Shaping a minibinder against a Terrisporobacter flavodoxin domain

The target was a flavodoxin domain-containing protein from Terrisporobacter, possibly a single domain of the full protein.

Target sequence: MPYDKKIAIVYKSKYGCTMKYAGWLAIKLNADLYEVADVGRWDLLKYKTIIFGSPIYNSQIYLRDYLEDKYNIIKNKNIVLFCVSMNLQSKEDIVEYNFKDEDIKNKIKFFFLQGCINFNSLSRLDKVKIKKCINKNLSFEITNLEKNMNIDRSDKHTITPIINYVLDKTY

The binder was an 84-residue miniprotein, which began as: MSKHKIKIKFPAGKPSKKLKEEIAKALRKKFPKKIEEIHVSILKKRVILAIALRNGDSVFGELPRKSNKGLAEKIVKKVKKLIQ

Folding the sequences together gives this model.
């Protein structure tokens, strides 16, 4: 059997929710876990499968430029990208907006996951705006918004398809 | 004591055996019953913590790293904050 360390997870974190998914995956897959800023020049070459995790803001996948820059180095590997957003619009539209190269789009396996809001990192004015949006949306847990106004729509079960795909492609 | 032993892994980076033993000893002393498994990724500029608790919950965090000096103590302090 191959070595246990065949999988790397590389995430870009701004507000923490992407890190939560990356951490769940790392434990389940026994994978090496990196924040993208700490990835060394040669670190990714030793892995068969690389799972990237990125937030989406304003329809922009924050790891897009990194992936395009590194593509020629990693294109022979299994590449997974999970994207995290509070607003899951059409994933086809997000992919087309971010990636123009058909080879890259066909090589990357995309997953789209629900995100979270950390109100402690927001300005006072932005907190007011978000409270109004949340109170209009009955799908939110308004009673959980009391003091910190944090919303966590992350769902651990949504990583199961990622796990199954990665295990199938890596082993 | 032995049947509640925390699974401790160092999945990225290559910390010395001595450093791994120091971190593991500190974590087992401070959190003998709450943690089922913890992954400690010691990277150039940060340590990433992924923690599976015995109650089924998971918590995650980072701390900055400039050197390994006092790192075990800094990790324990961060873990305590994360699991409170």
């Amino acid at each position: 059997m191959p070595y246990d360390k065949k999988i790397a997870i590389v995430y870009k974190s701004k507000y923490g929710c992407t890190m939560k998914y990356a951490g769940w995956l790392a434990i389940k897959l026994n994978a090496d876990l990196y924040e993208v800023a700490d990835v060394g020049r040669w670190d990714l070459l030793k892995y068969k499968t690389i799972i990237f995790g990125s937030p989406i803001y304003n329809s922009q996948i924050y790891l897009r430029d990194y992936l395009e820059d590194k593509y020629n180095i990693i294109k022979n590997k299994n590449i997974v990208l999970f994207c995290v957003s509070m607003n899951l619009q059409s994933k086809e539209d997000i992919v087309e907006y971010n990636f123009k190269d058909e080879d890259i789009k066909n090589k990357i396996k995309f997953f789209f996951l629900q995100g979270c809001i950390n109100f402690n990192s927001l300005s006072r004015l932005d907190k007011v705006k978000i409270k109004k949006c949340i109170n209009k949306n009955l799908s939110f847990e308004i009673t959980n918004l009391e003091k910190n106004m944090n919303i966590d729509r992350s769902d651990k079960h949504t990583i199961t398809p990622i796990i199954n795909y990665v295990l199938d492609k890596t082993y | 004591m032995s049947k509640h032993k925390i699974k401790i892994k160092f999945p990225a980076g290559k910390p010395s055996k001595k450093l791994k033993e120091e971190i593991a000893k500190a974590l087992r002393k401070k959190f003998p019953k709450k943690i089922e498994e913890i992954h400690v990724s010691i990277l150039k500029k940060r340590v990433i913590l992924a923690i599976a608790l015995r109650n089924g919950d998971s918590v995650f965090g980072e701390l900055p790293r400039k050197s390994n000096k006092g790192l075990a103590e800094k990790i324990v302090k961060k873990v305590k904050k994360l699991i409170q």

The site spanned a target helix bearing M19, K20, G23, W24 and I27, the neighboring strand from A31 to E35, and nearby Y11, N30 and D38. It offered hydrophobic surface, backbone groups and acidic side chains. All structures here were modeled, so every effect on binding is a prediction rather than a measurement.

The first mutant carried A12S, in a binder loop where alanine rested against target Y34. The predicted consequence was stronger binding, and this became the best design so far. Serine kept that contact and added hydrogen bonds, one through its backbone to target D32 and one to the backbone of target L33. A small polar residue may have suited this strand's available polar groups.

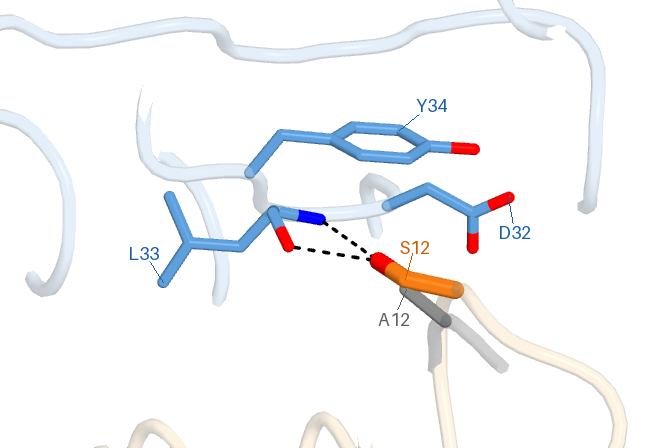
A12S beside target D32, L33 and Y34, with the old side chain gray, the new one orange and target residues blue. Each close-up shows one of several predicted models, with close polar atoms joined by dashes; the text goes by what most predictions agree on, which may be fewer bonds.

The next mutant paired I51V with F60E. Binder I51, on the third strand, grazed target I27, while F60, on the fourth, lay against target K20, G23 and W24. Predicted binding fell far below that of the best design so far. No reliable bound pose emerged. A charge on a largely nonpolar patch may have been costly, but the valine could also have contributed.

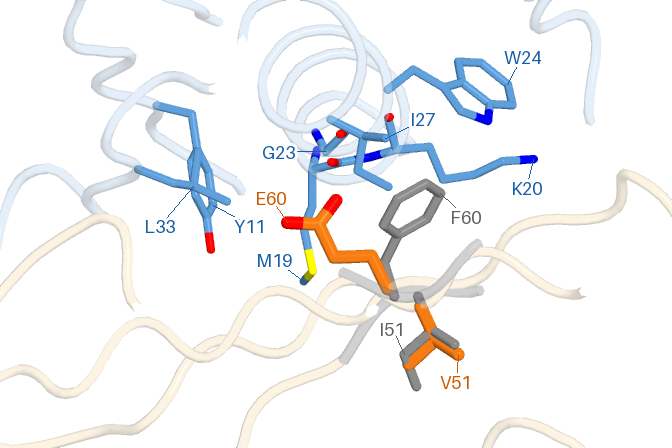
F60E and I51V, overlaid on the earlier pose, near target M19, K20, G23, W24 and I27.

K9I and S12W changed a first-strand lysine that hydrogen-bonded to target N30 and the serine beside target D32, L33 and Y34. Binding after these substitutions was predicted to be much weaker. The binder could not be placed with confidence. Isoleucine cannot make lysine's hydrogen bond and tryptophan may have crowded the loop, so either could have been responsible.

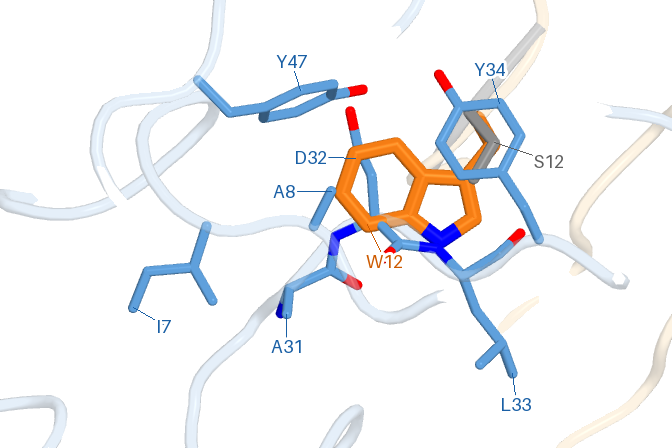
S12W, overlaid on the earlier pose, near target D32, L33 and Y34.

A50S and S58T altered the binder's third and fourth strands, where A50 met target I27 and S58 only brushed target W24 and K156. The modeled result was a large loss of binding. S50 still touched I27 and T58 hydrogen-bonded to W24, but binder K9 no longer rested on target N30, nor binder I48 on target Y34. Burying a hydroxyl against isoleucine was one possible cost.

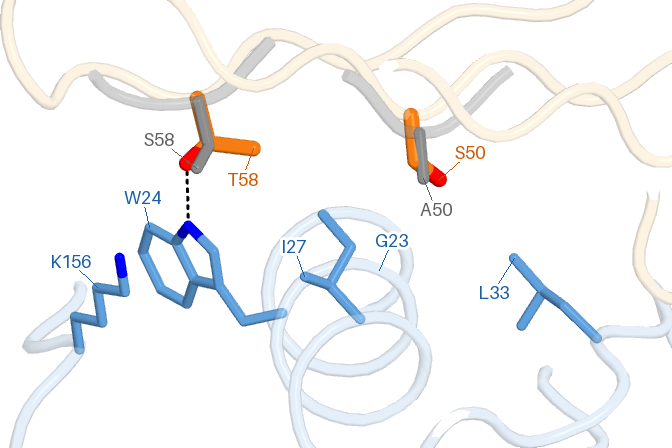
A50S and S58T near target G23, W24 and I27.

L43S shortened a leucine on the binder's second strand that nestled against target Y34 and D38. Relative to the best design so far, predicted binding was greatly weakened. Serine hydrogen-bonded to D38 but lost Y34. The new bond probably could not repay the loss of hydrophobic contact with the ring.

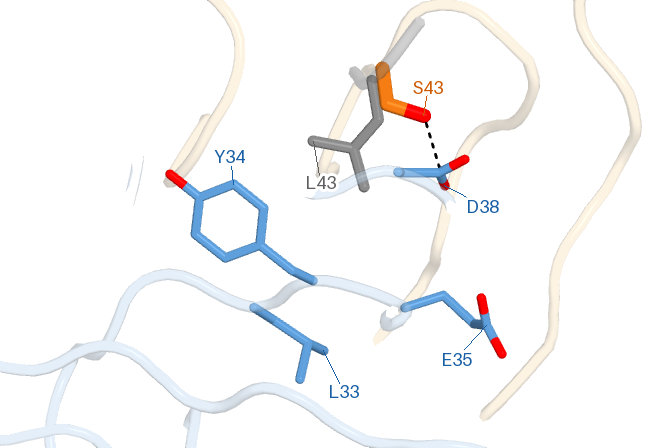
L43S near target Y34 and D38.

S12A, combined with I48L, restored the loop's original alanine and replaced a third-strand isoleucine touching target Y11, L33 and Y34. Binding afterward was predicted to be about the same, and the pair was not kept. Leucine reached the same residues, while alanine retained only Y34. Either serine's hydrogen bonds mattered less than they first appeared to, or leucine offset their loss.

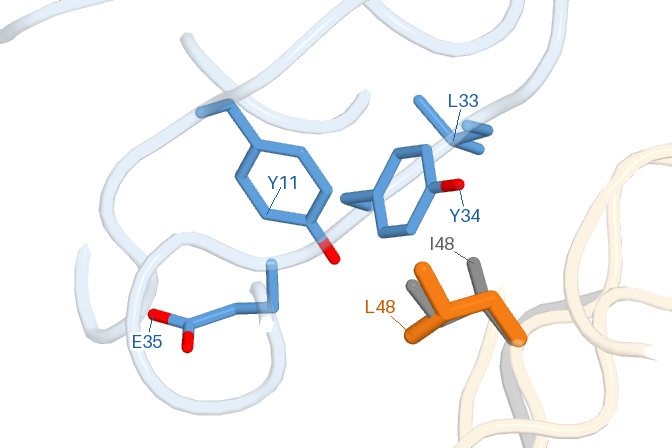
I48L near target Y11, L33, Y34 and E35.

L43W enlarged the binder leucine lying against target Y34 and D38. The predicted consequence was sharply weakened binding. Tryptophan kept both contacts and hydrogen-bonded to the backbone of target L33, but binder K9 lost target N30 and binder P11 lost target D32. The bulky ring probably displaced its neighbors. Taken with L43S, this suggested a spot sized for leucine.

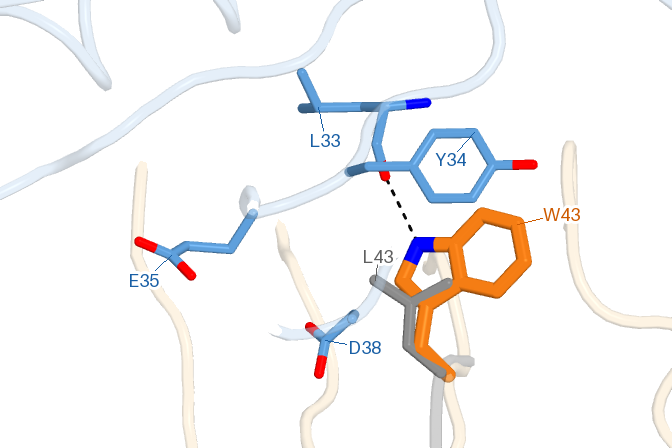
L43W near target L33, Y34 and D38.

R46F and F60Y came next. Binder R46, on the third strand, formed salt bridges with target E35 and D38, and F60 covered target K20, G23 and W24. The prediction was far poorer than for the best design so far. No dependable complex was obtained. Removing a positive charge from between two acids was a plausible cause, though tyrosine's effect was not separated from it.

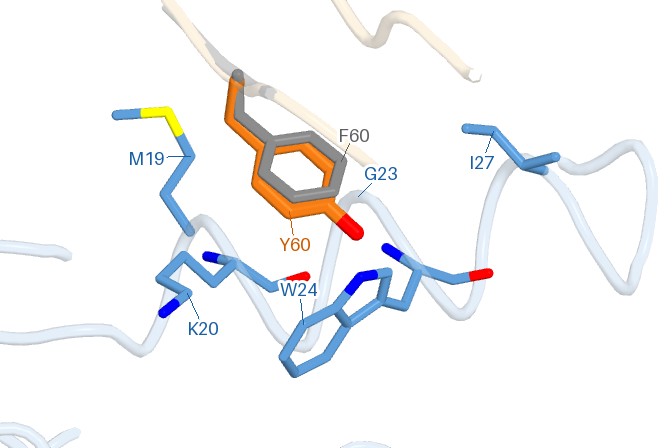
F60Y, overlaid on the earlier pose, near target K20, G23 and W24.

E22K and I83L lay in the binder's first and second helices, where neither original residue had lasting contact with the target. Binding after the pair was predicted to be stronger, and both were carried forward. The new residues also stayed off the interface, so contacts did not explain the gain. An effect on the binder's fold or overall charge was possible.

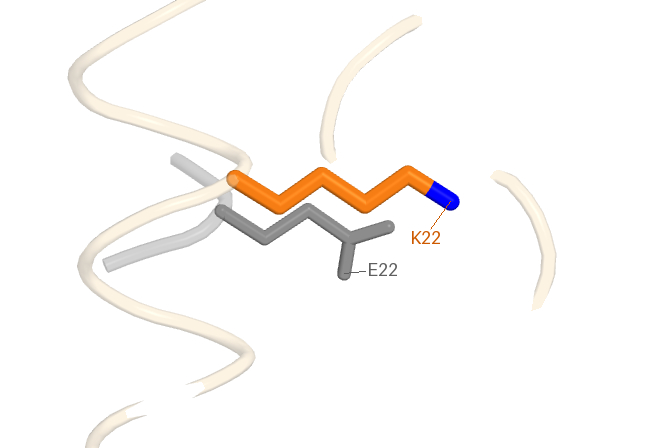
E22K, with no target residue close enough to draw.

H4F and G13A changed binder loop residues that made no consistent target contact. The modeled consequence was strengthened binding, making this the best design so far. Neither new residue engaged the target, yet the interface shifted. Binder K9 gained a hydrogen bond to the backbone of target N30 and contact with A31, and binder P11 gained a backbone hydrogen bond to target Y34, while binder S12 lost its contacts. Alanine may have stiffened the loop, but neither substitution was tested alone.

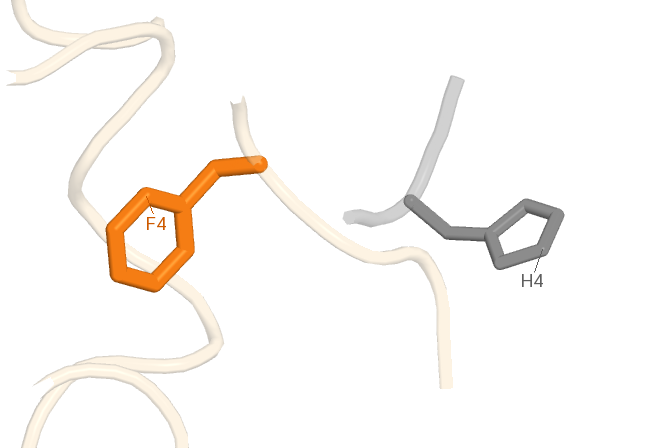
H4F, with the old binder overlaid on the new pose and no target residue close enough to draw.

F60L and E62M both lay on the binder's fourth strand, where F60 now spanned target M19, K20, G23 and W24, and E62 touched M19. Against the best design so far, predicted binding dropped steeply. L60 retained only M19, M62 made no stable contact, and binder S41 lost target L33. The strand appeared to have loosened from the target helix, through either substitution or both.

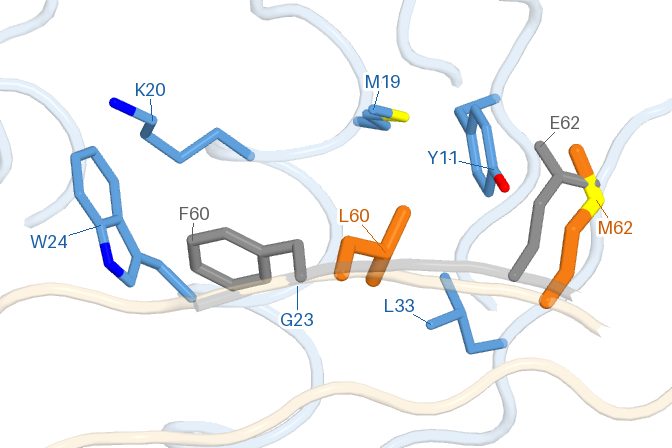
F60L and E62M near target M19, K20, G23 and W24.

P11G was paired with L43F. The binder's loop proline touched target D32 and Y34 and made backbone hydrogen bonds to target Y34 and K46, while L43 adjoined Y34 and D38. Binding was then predicted to be much weaker. Glycine scarcely reached D32, and F43 kept leucine's partners. Binder A52 gained target I27, but binder K9 lost its hold on target A31 and the N30 backbone, and binder S41 lost target L33. A floppier loop or an oversized ring could have unseated this region.

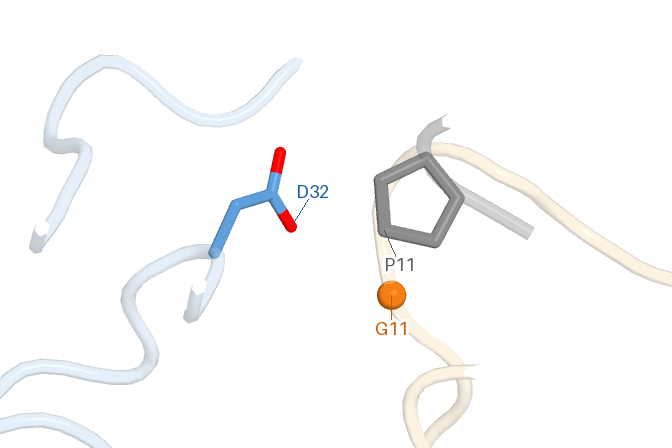
P11G near target D32, with the old binder overlaid on the new pose.

F60K and E62F replaced the binder's ring across target M19, K20, G23 and W24 and its glutamate beside M19. The predicted consequence was weaker binding. K60 touched only M19 and K20, and F62 stayed on M19. Lysine may have been repelled by target K20, or the glutamate may have been missed.

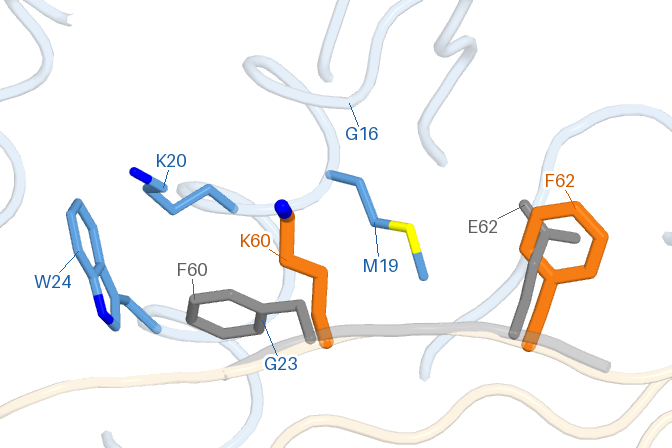
F60K and E62F near target M19, K20, G23 and W24.

I51Y and E62Y replaced binder residues that skimmed target I27 and rested on target M19, respectively. Predicted binding declined relative to the best design so far. Each tyrosine made only glancing contact with the same partner, so the added bulk apparently bought no packing. Every mutant that replaced E62 fared worse, although each also carried another substitution.

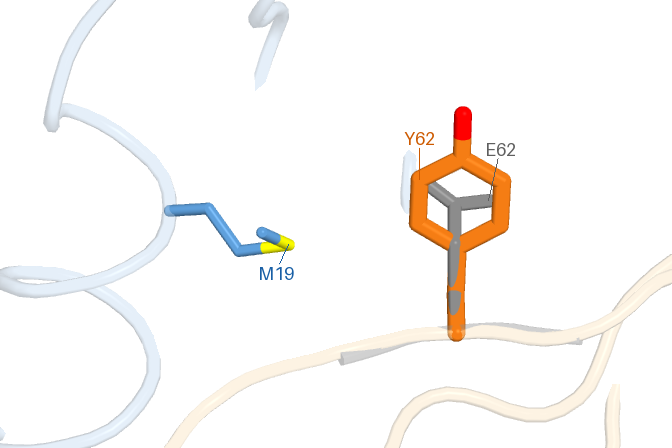
E62Y near target M19.

F60Q alone changed the binder phenylalanine spanning target M19, K20, G23 and W24. Binding after it was predicted to be about the same, and it was not kept. Glutamine touched only M19 and K20, while binder H39 gained target I27 and binder K9 traded packing on target A31 for a hydrogen bond to its backbone. The ring was therefore apparently dispensable, and earlier losses involving position 60 could have reflected the particular replacement or its companion substitution.

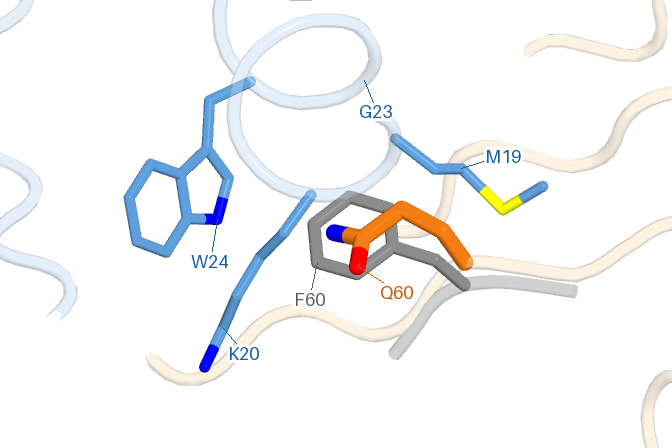
F60Q near target M19, K20, G23 and W24.

The best design overall carried H4F, A12S, G13A, E22K and I83L. It was predicted to bind far better than the start, with a confidently modeled interface.

Final sequence: MSKFKIKIKFPSAKPSKKLKEKIAKALRKKFPKKIEEIHVSILKKRVILAIALRNGDSVFGELPRKSNKGLAEKIVKKVKKLLQ

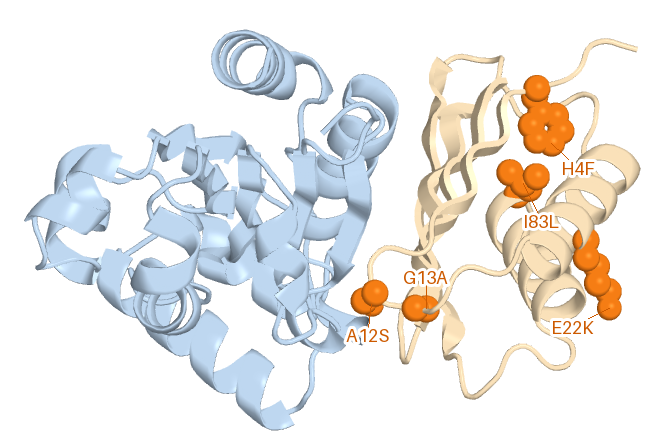
The final complex, with the target pale blue, the binder pale orange and side chains that differ from the start as orange spheres.

For this target, the predictions most clearly favor a medium hydrophobic side chain at binder position 43, against target Y34 and D38, where both serine and tryptophan were costly. They also favor isoleucine or leucine at binder 48, over target Y11, L33 and Y34, and a neutral phenylalanine or glutamine at binder 60, beside target M19 and K20.

On less direct evidence, from paired substitutions, they favor keeping binder R46 at target E35 and D38, binder K9 at target N30, D4 and D32, binder P11 at target D32 and Y34, a small residue at binder 12, nonpolar A50 against target I27, and binder E62 beside target M19. The predictions argue against charge at binder 60, extra bulk along the target strand, and trading hydrophobic packing for a lone hydrogen bond.